Designing a minibinder against ribonuclease VapC

The target is ribonuclease VapC from Methanomicrobia.

Target sequence: MKKYDIFLDASALVAYFNIEDEFHKVATEIIDTEQINLNLYTCDVTVLELQYVLWKKTDLPTAIDKTLGLVEAKDVTVLVSDIDDILSELEIFKLHPMPSFDALICSIMSRQGIELLVSFDREHFDAVNGIVRVESLKELKVKIGKK

Starting binder sequence: GDNLEEYLEIAEEVQALYDEAAETLDPDIYNEAVTKNQDLFDDVEENGDDDEQDEIEYQFVRLLGRAFKVAVELRKASGAAEEASNMRLSEFAQ

Predicted complex (target, then binder):
């Protein structure tokens, strides 16, 4: 069965770990799916953002526990940013002003050849060439050619 | 505001508890530190003025970073980190 690389941003991970999040059910459906063979990716900066957002939306013990589980899990690859990623994100930011972490994610995804992004941020990623943002399992199936 | 010195003293007590947890590798001391840390953040968010909230935001990186590092060391010492490396993300989500 073909494996598909998919990147999870902070919004997707917050939704996944926070049962109170309005997108919790949808995030869980995508991330836990057995219908598609997924390689799960995120990055170091996303983990830091996740810690902050989970702390604010839930509590400190949850933020620590869930981010540790994420970085320790065997089926998640946490990509490490480097200076070349930062330099590349400046070009993206110049063309599409957006939060710096979002531009960095796009840079890292481009370097790794990852096109699919799970994100509930409807404002920034859709303008970026080479990024295919999905917010449901149904949409993911359409984008990879599974009806 | 009137509580800034008290908040900063509590932040130092939390830091000291994290340091003790790291030195002893005692999860009960770590849990005490996290609880006190959370209580501090909650109190400042609810009752702190703008200056007190800004000051605790500066403490955020220090205290959260320390908590995370101590948690990593405790999980290594207990074998939980190695056990987790054999688990899928879905097994952590509860």
């Amino acid at each position: 069965m073909k494996k598909y690389d998919i990147f999870l941003d902070a919004s997707a991970l917050v939704a996944y770990f926070n049962i109170e999040d309005e997108f919790h059910k949808v995030a869980t459906e995508i991330i836990d799916t057995e219908q598609i063979n997924l390689n799960l990716y995120t990055c170091d900066v996303t983990v830091l953002e996740l810690q902050y957002v989970l702390w604010k939306k839930t509590d400190l013990p949850t933020a620590i526990d869930k981010t540790l589980g994420l970085v320790e899990a065997k089926d998640v690859t946490v990509l490490v940013s480097d200076i070349d990623d930062i330099l590349s994100e400046l070009e993206i930011f110049k063309l599409h002003p957006m939060p710096s972490f979002d531009a960095l994610i796009c840079s890292i995804m481009s370097r790794q050849g990852i096109e699919l992004l799970v994100s509930f941020d409807r404002e920034h990623f859709d303008a970026v060439n080479g990024i295919v943002r999905v917010e449901s399992l149904k949409e993911l199936k359409v984008k990879i050619g599974k009806k | 505001g009137d509580n800034l010195e008290e908040y900063l003293e509590i932040a130092e007590e939390v830091q000291a508890l994290y340091d003790e947890a790291a030195e002893t590798l005692d999860p009960d001391i770590y849990n005490e530190a996290v609880t006190k840390n959370q209580d501090l953040f909650d109190d400042v968010e609810e009752n702190g003025d703008d200056d007190e909230q800004d000051e605790i935001e500066y403490q955020f990186v220090r205290l959260l970073g320390r908590a995370f590092k101590v948690a990593v060391e405790l999980r290594k010492a207990s074998g939980a980190a190695e056990e987790a490396s054999n688990m899928r993300l879905s097994e952590f989500a509860q």

All structures here are computed, and every statement about binding is a prediction from a modelled interface, not a measurement.

Mutant 1. The binder edits are Ala84 to Arg and Leu89 to Tyr. Ala84 rests against target Glu72, while Leu89, in a loop, nestles among target Tyr16, Phe17, Leu70, Ala73 and Val76. Predicted affinity is far lower than for the starting design, which remains the running best. No reliable binding arrangement emerges. Tyrosine may overfill the hydrophobic site, but either edit could be responsible.

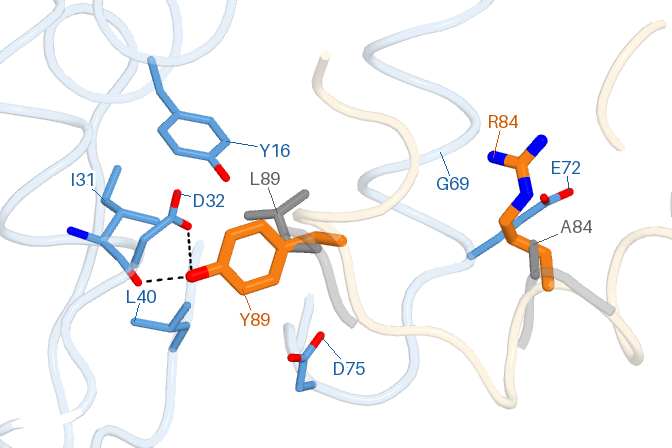
Leu89 to Tyr and Ala84 to Arg near target Tyr16, Glu72 and Asp75, with old side chains gray, new ones orange and target residues blue. Throughout, dashed lines are the polar contacts of just the one model drawn; the text goes by what most predictions agree on, which may be fewer bonds.

Mutant 2. Helix 3 takes Ala71 to Ile and Arg75 to Met. Ala71 grazes target Ile64 and Leu68, and Arg75 forms a salt bridge with target Glu72. The pair gives much lower predicted affinity, and the binder cannot be placed with confidence. Methionine cannot keep the salt bridge, and isoleucine may crowd the interface.

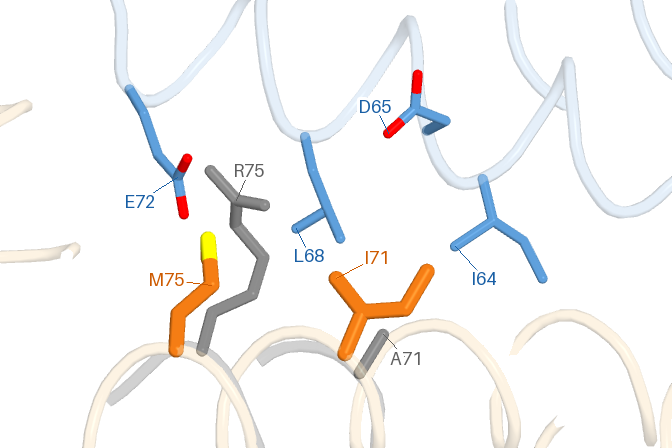
Arg75 to Met and Ala71 to Ile, laid onto the earlier pose beside target Ile64, Asp65, Leu68 and Glu72.

Mutant 3. Phe68 to His alters a helix 3 ring lying against target Gln51, Thr67 and Leu68. Predicted affinity is lower. Histidine only skims those residues, suggesting that a smaller, more polar ring fills this patch poorly.

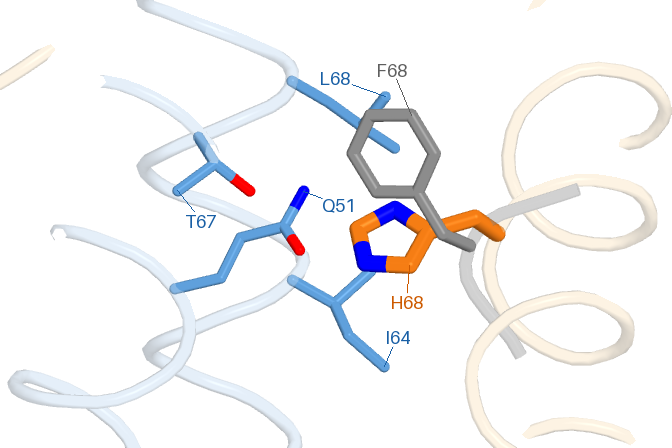
Phe68 to His beside target Gln51, Ile64, Thr67 and Leu68.

Mutant 4. Helix 4 takes Ala84 to His and Asn86 to Gln. Ala84 contacts target Glu72, and Asn86 just reaches target Lys74. Predicted affinity is higher, so both edits enter the running best. His84 hydrogen bonds to target Glu72, Gln86 stays marginal, and binder Arg75 gains a salt bridge to target Asp65. The new polar contacts plausibly help, though neither edit is tested alone.

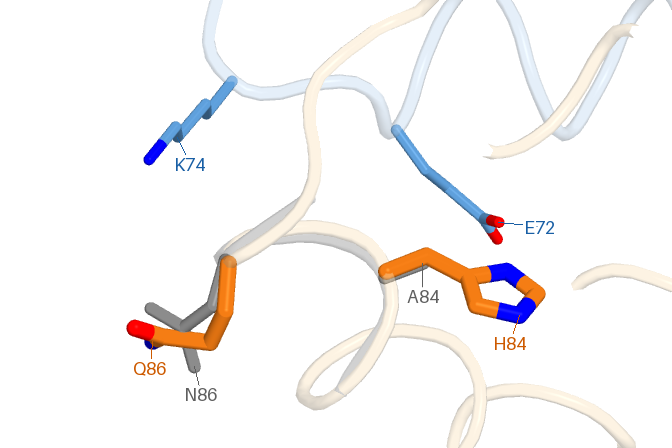
Ala84 to His and Asn86 to Gln beside target Glu72 and Lys74.

Mutant 5. The loop takes Met87 to Asn and Leu89 to Ile. Met87 pairs its backbone with that of target Lys74, and Leu89 occupies the hydrophobic site. The result is lower predicted affinity. Both positions keep their backbone hydrogen bonds, but Ile89 trades packing against target Ala73 for Asp75. Its different branching may fit less well, or the loss of methionine may matter.

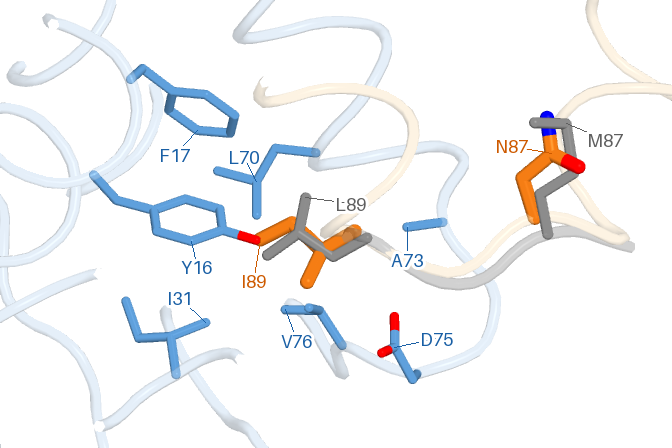
Leu89 to Ile and Met87 to Asn with target Tyr16, Phe17, Leu70, Ala73, Asp75 and Val76.

Mutant 6. Phe68 to Leu comes with Arg88 to Ser. Phe68 covers the patch around target Thr67, while loop residue Arg88 forms salt bridges with target Glu34 and Asp75. Predicted affinity comes out lower. The new leucine meets target Ile64 in place of Thr67, and serine loses both bridges. Either loss could account for the result.

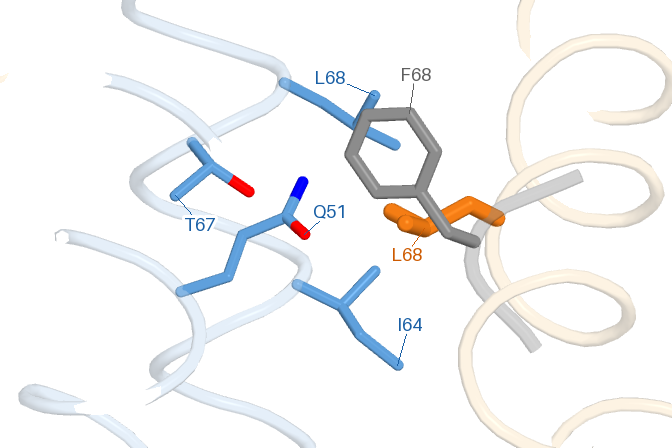
Phe68 to Leu among target Gln51, Ile64, Thr67 and Leu68.

Mutant 7. Ala71 to Val enlarges a helix 3 residue in faint contact with target Ile64 and Leu68. This lowers predicted affinity. Valine settles against target Leu68, but binder Val72 loses that contact, binder Phe68 leaves target Gln51, and binder Arg75 loses its bridge to target Asp65. Extra bulk here seems to unsettle the neighbours.

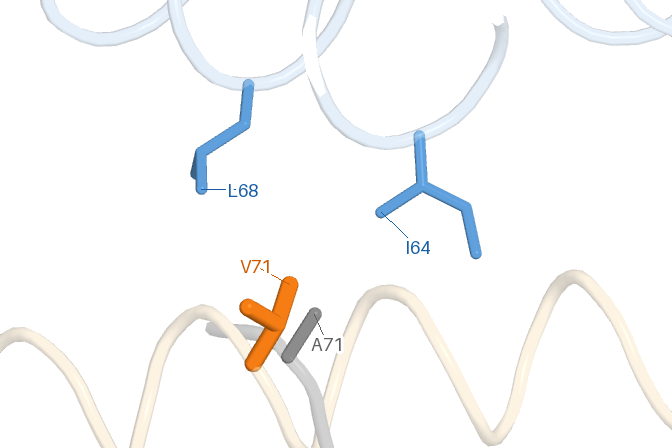
Ala71 to Val next to target Ile64 and Leu68.

Mutant 8. Phe68 to Asn and Arg88 to Glu replace the ring by target Thr67 and the partner of target Glu34 and Asp75. Predicted affinity is far lower, with no dependable model of the complex. Asparagine offers little hydrophobic surface, and the target's acids probably repel glutamate, though the two effects cannot be separated.

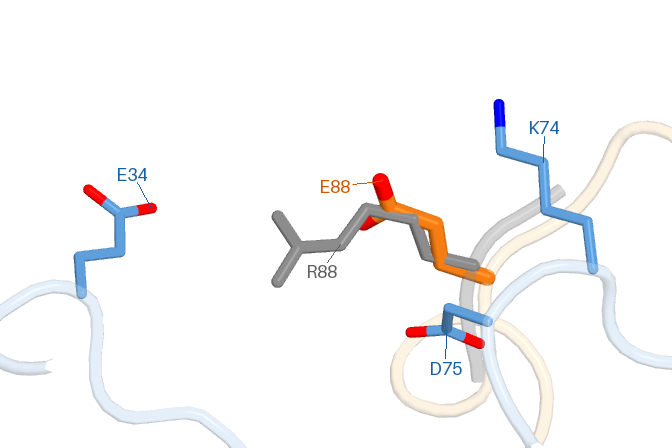
Arg88 to Glu near target Glu34, Lys74 and Asp75.

Mutant 9. Phe68 to Trp enlarges the ring facing target Gln51, Thr67 and Leu68. Predicted affinity is about the same, and the running best keeps phenylalanine. Tryptophan reaches target Ile64 and Val71 and hydrogen bonds to target Thr67, while binder Val72 parts from target Leu68. The site appears to accept either large hydrophobic ring.

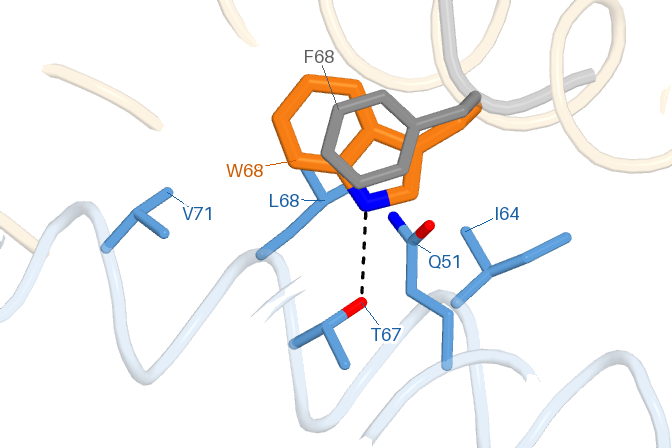
Phe68 to Trp with target Gln51, Ile64, Thr67, Leu68 and Val71.

Mutant 10. Glu57 to Tyr removes a helix 3 acid that, in the running best, only brushes target Lys56. The mutant has lower predicted affinity. Tyrosine finds no lasting partner, and binder Glu45 pairs with that lysine. A negative charge at position 57 may be useful even without close contact.

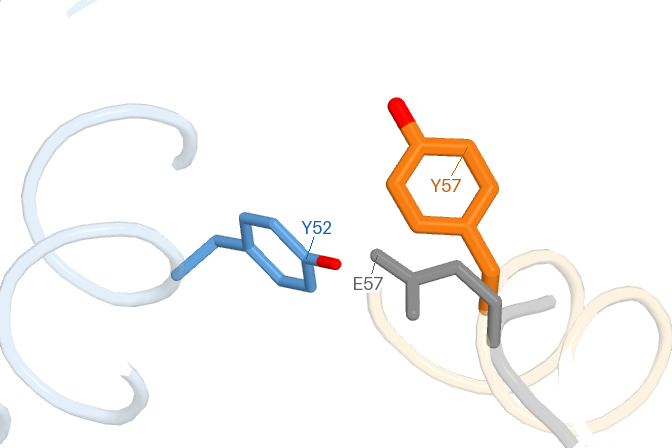
Glu57 to Tyr near target Tyr52, with the old binder laid onto the new pose.

Mutant 11. Phe60 to Arg in helix 3 accompanies Ser85 to Glu in helix 4. Phe60 leans on target Trp55, and Ser85 lightly touches target Glu72 and Lys74. Predicted affinity is much lower. Arg60 still lies against target Trp55 and adds Tyr52, while Glu85 stays peripheral, so contacts alone do not explain the drop. Partly burying a charge, or putting an acid near target Glu72, may be costly.

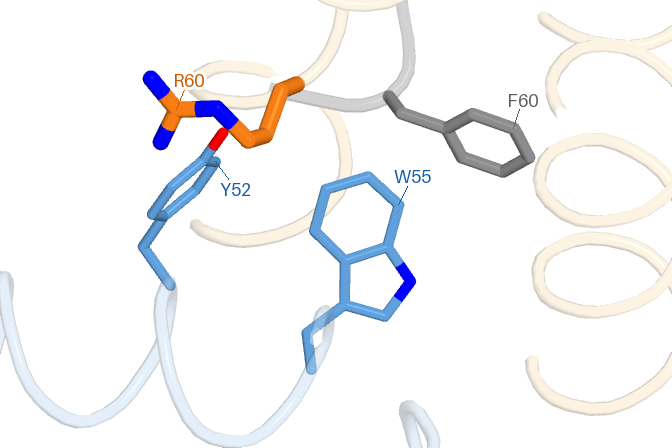
Phe60 to Arg beside target Tyr52 and Trp55.

Mutant 12. The edits are Arg75 to Ala and Met87 to Gly. Arg75 bridges target Asp65 and Glu72 and rests on target Leu68, while the Met87 backbone bonds to target Lys74. Far lower predicted affinity follows, and the binder's placement becomes uncertain. Alanine cannot form the salt bridges, and glycine may loosen the loop.

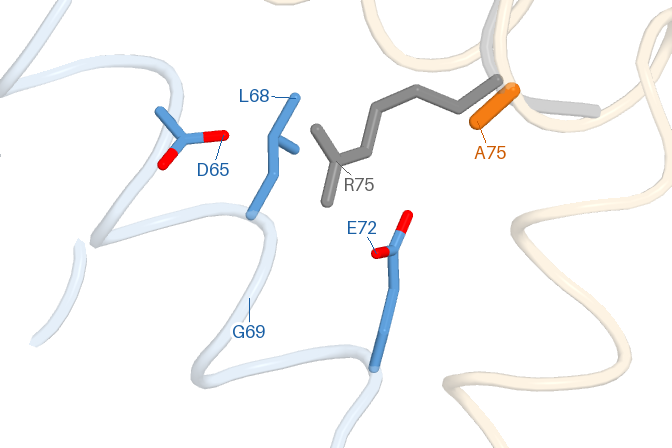
Arg75 to Ala, laid onto the earlier pose beside target Asp65, Leu68, Gly69 and Glu72.

Mutant 13. Gln38 to Tyr changes a helix 2 residue that touches target Asp59 and hydrogen bonds to the backbone of target Leu60. Predicted affinity is far lower, and no trustworthy pose results. A bulky, rigid ring probably cannot reproduce the amide's bond in the space available.

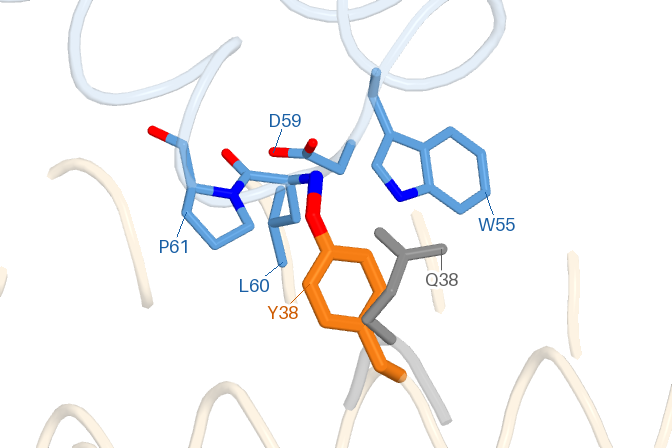
Gln38 to Tyr near target Trp55, Asp59, Leu60 and Pro61.

Mutant 14. Ile56 to Met changes a helix 3 residue with no consistent target contact. Predicted affinity is higher, and the edit joins the running best. Methionine makes no consistent contact either, so the interface does not explain the gain. An effect within the binder is possible, since methionine generally suits helices better than isoleucine.

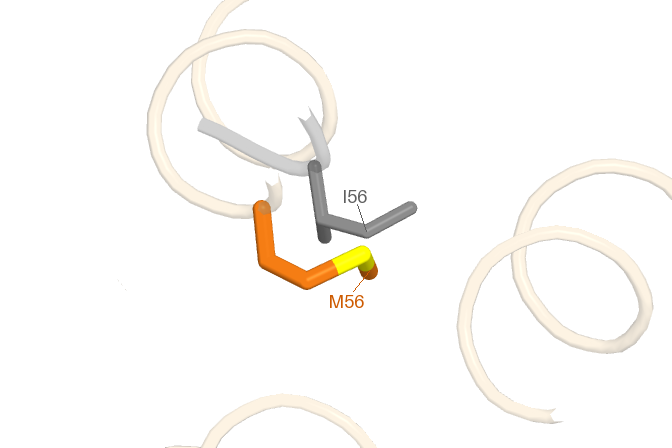
Ile56 to Met, with no target residue close enough to draw.

Mutant 15. Gln86 to Trp replaces a helix 4 residue that grazes target Lys74. Predicted affinity is essentially unchanged, so glutamine stays. Trp86 makes a backbone hydrogen bond to that lysine, but its large ring appears to add little.

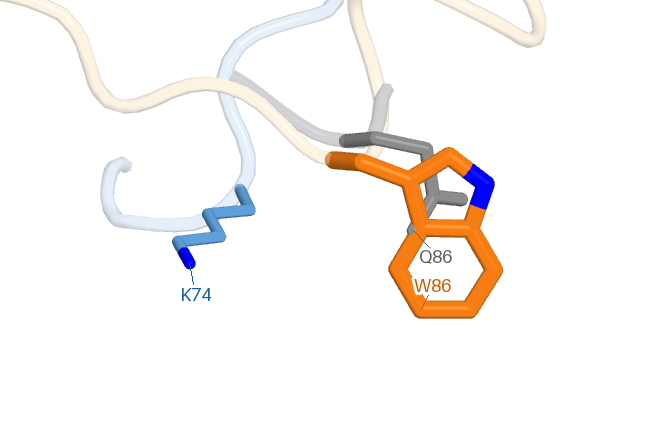
Gln86 to Trp beside target Lys74.

Mutant 16. Phe60 to Trp enlarges the ring resting on target Trp55. Predicted affinity holds about level, and phenylalanine is retained. The ring contact persists, binder Gln38 gains a hydrogen bond to target Trp55, and binder Leu64 meets target Tyr52. Either aromatic seems adequate here.

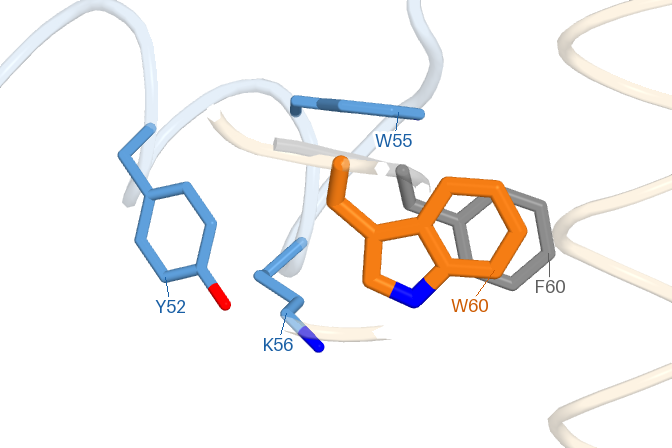
Phe60 to Trp with target Tyr52, Trp55 and Lys56.

Mutant 17. Phe41 to Ala removes a helix 2 ring that also lies against target Trp55. Predicted affinity is higher, making this the running best. Alanine hardly reaches Trp55, but binder Gln38 now hydrogen bonds to it, and binder Glu57 and Leu64 settle against target Tyr52. Removing bulk may let the neighbours fit more closely.

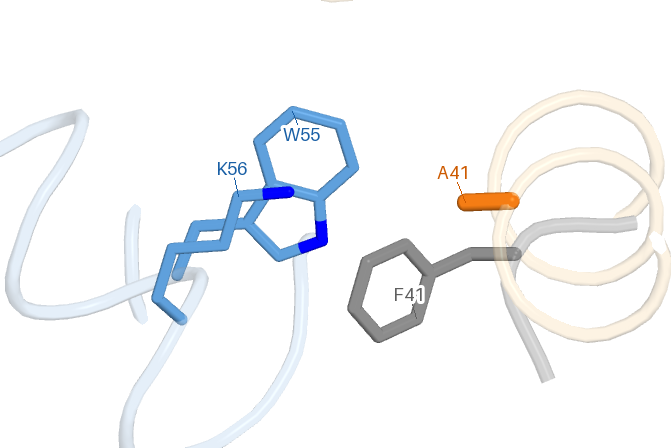
Phe41 to Ala beside target Trp55 and Lys56.

The overall best is mutant 17, which carries Phe41 to Ala, Ile56 to Met, Ala84 to His and Asn86 to Gln. Its predicted affinity is far higher than that of the starting design, and its interface is modelled with confidence.

Final binder sequence: GDNLEEYLEIAEEVQALYDEAAETLDPDIYNEAVTKNQDLADDVEENGDDDEQDEMEYQFVRLLGRAFKVAVELRKASGAAEEHSQMRLSEFAQ

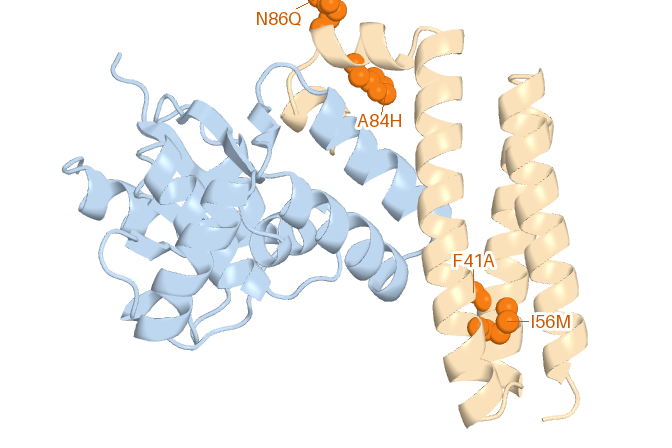
The final complex, with the target pale blue, the binder pale orange and side chains that differ from the start as orange spheres.

Along the binder's helices, the predictions favor glutamine at 38, bonding to target Trp55 and the Leu60 backbone, and large aromatic rings at 60 and 68, facing target Trp55 and the patch around target Thr67 and Leu68. Phenylalanine and tryptophan do about equally well at both. Alanine is preferred to the larger residues tried at binder positions 41 and 71, and methionine is favored at 56 without steady target contact.

The predictions also favor matching the target's charges, with binder Glu57 near target Lys56. Paired edits, which give less certain evidence, point to binder Arg75 for target Asp65 and Glu72, binder Arg88 for target Glu34 and Asp75, and binder His84 for target Glu72. They likewise support keeping Met87 and Leu89 in the loop, with the leucine in the hydrophobic site by target Tyr16 and Phe17. The changes to avoid, by these predictions, are small or polar replacements for the rings at 60 and 68, added bulk at 38 or 71, and removal or reversal of the complementary charges.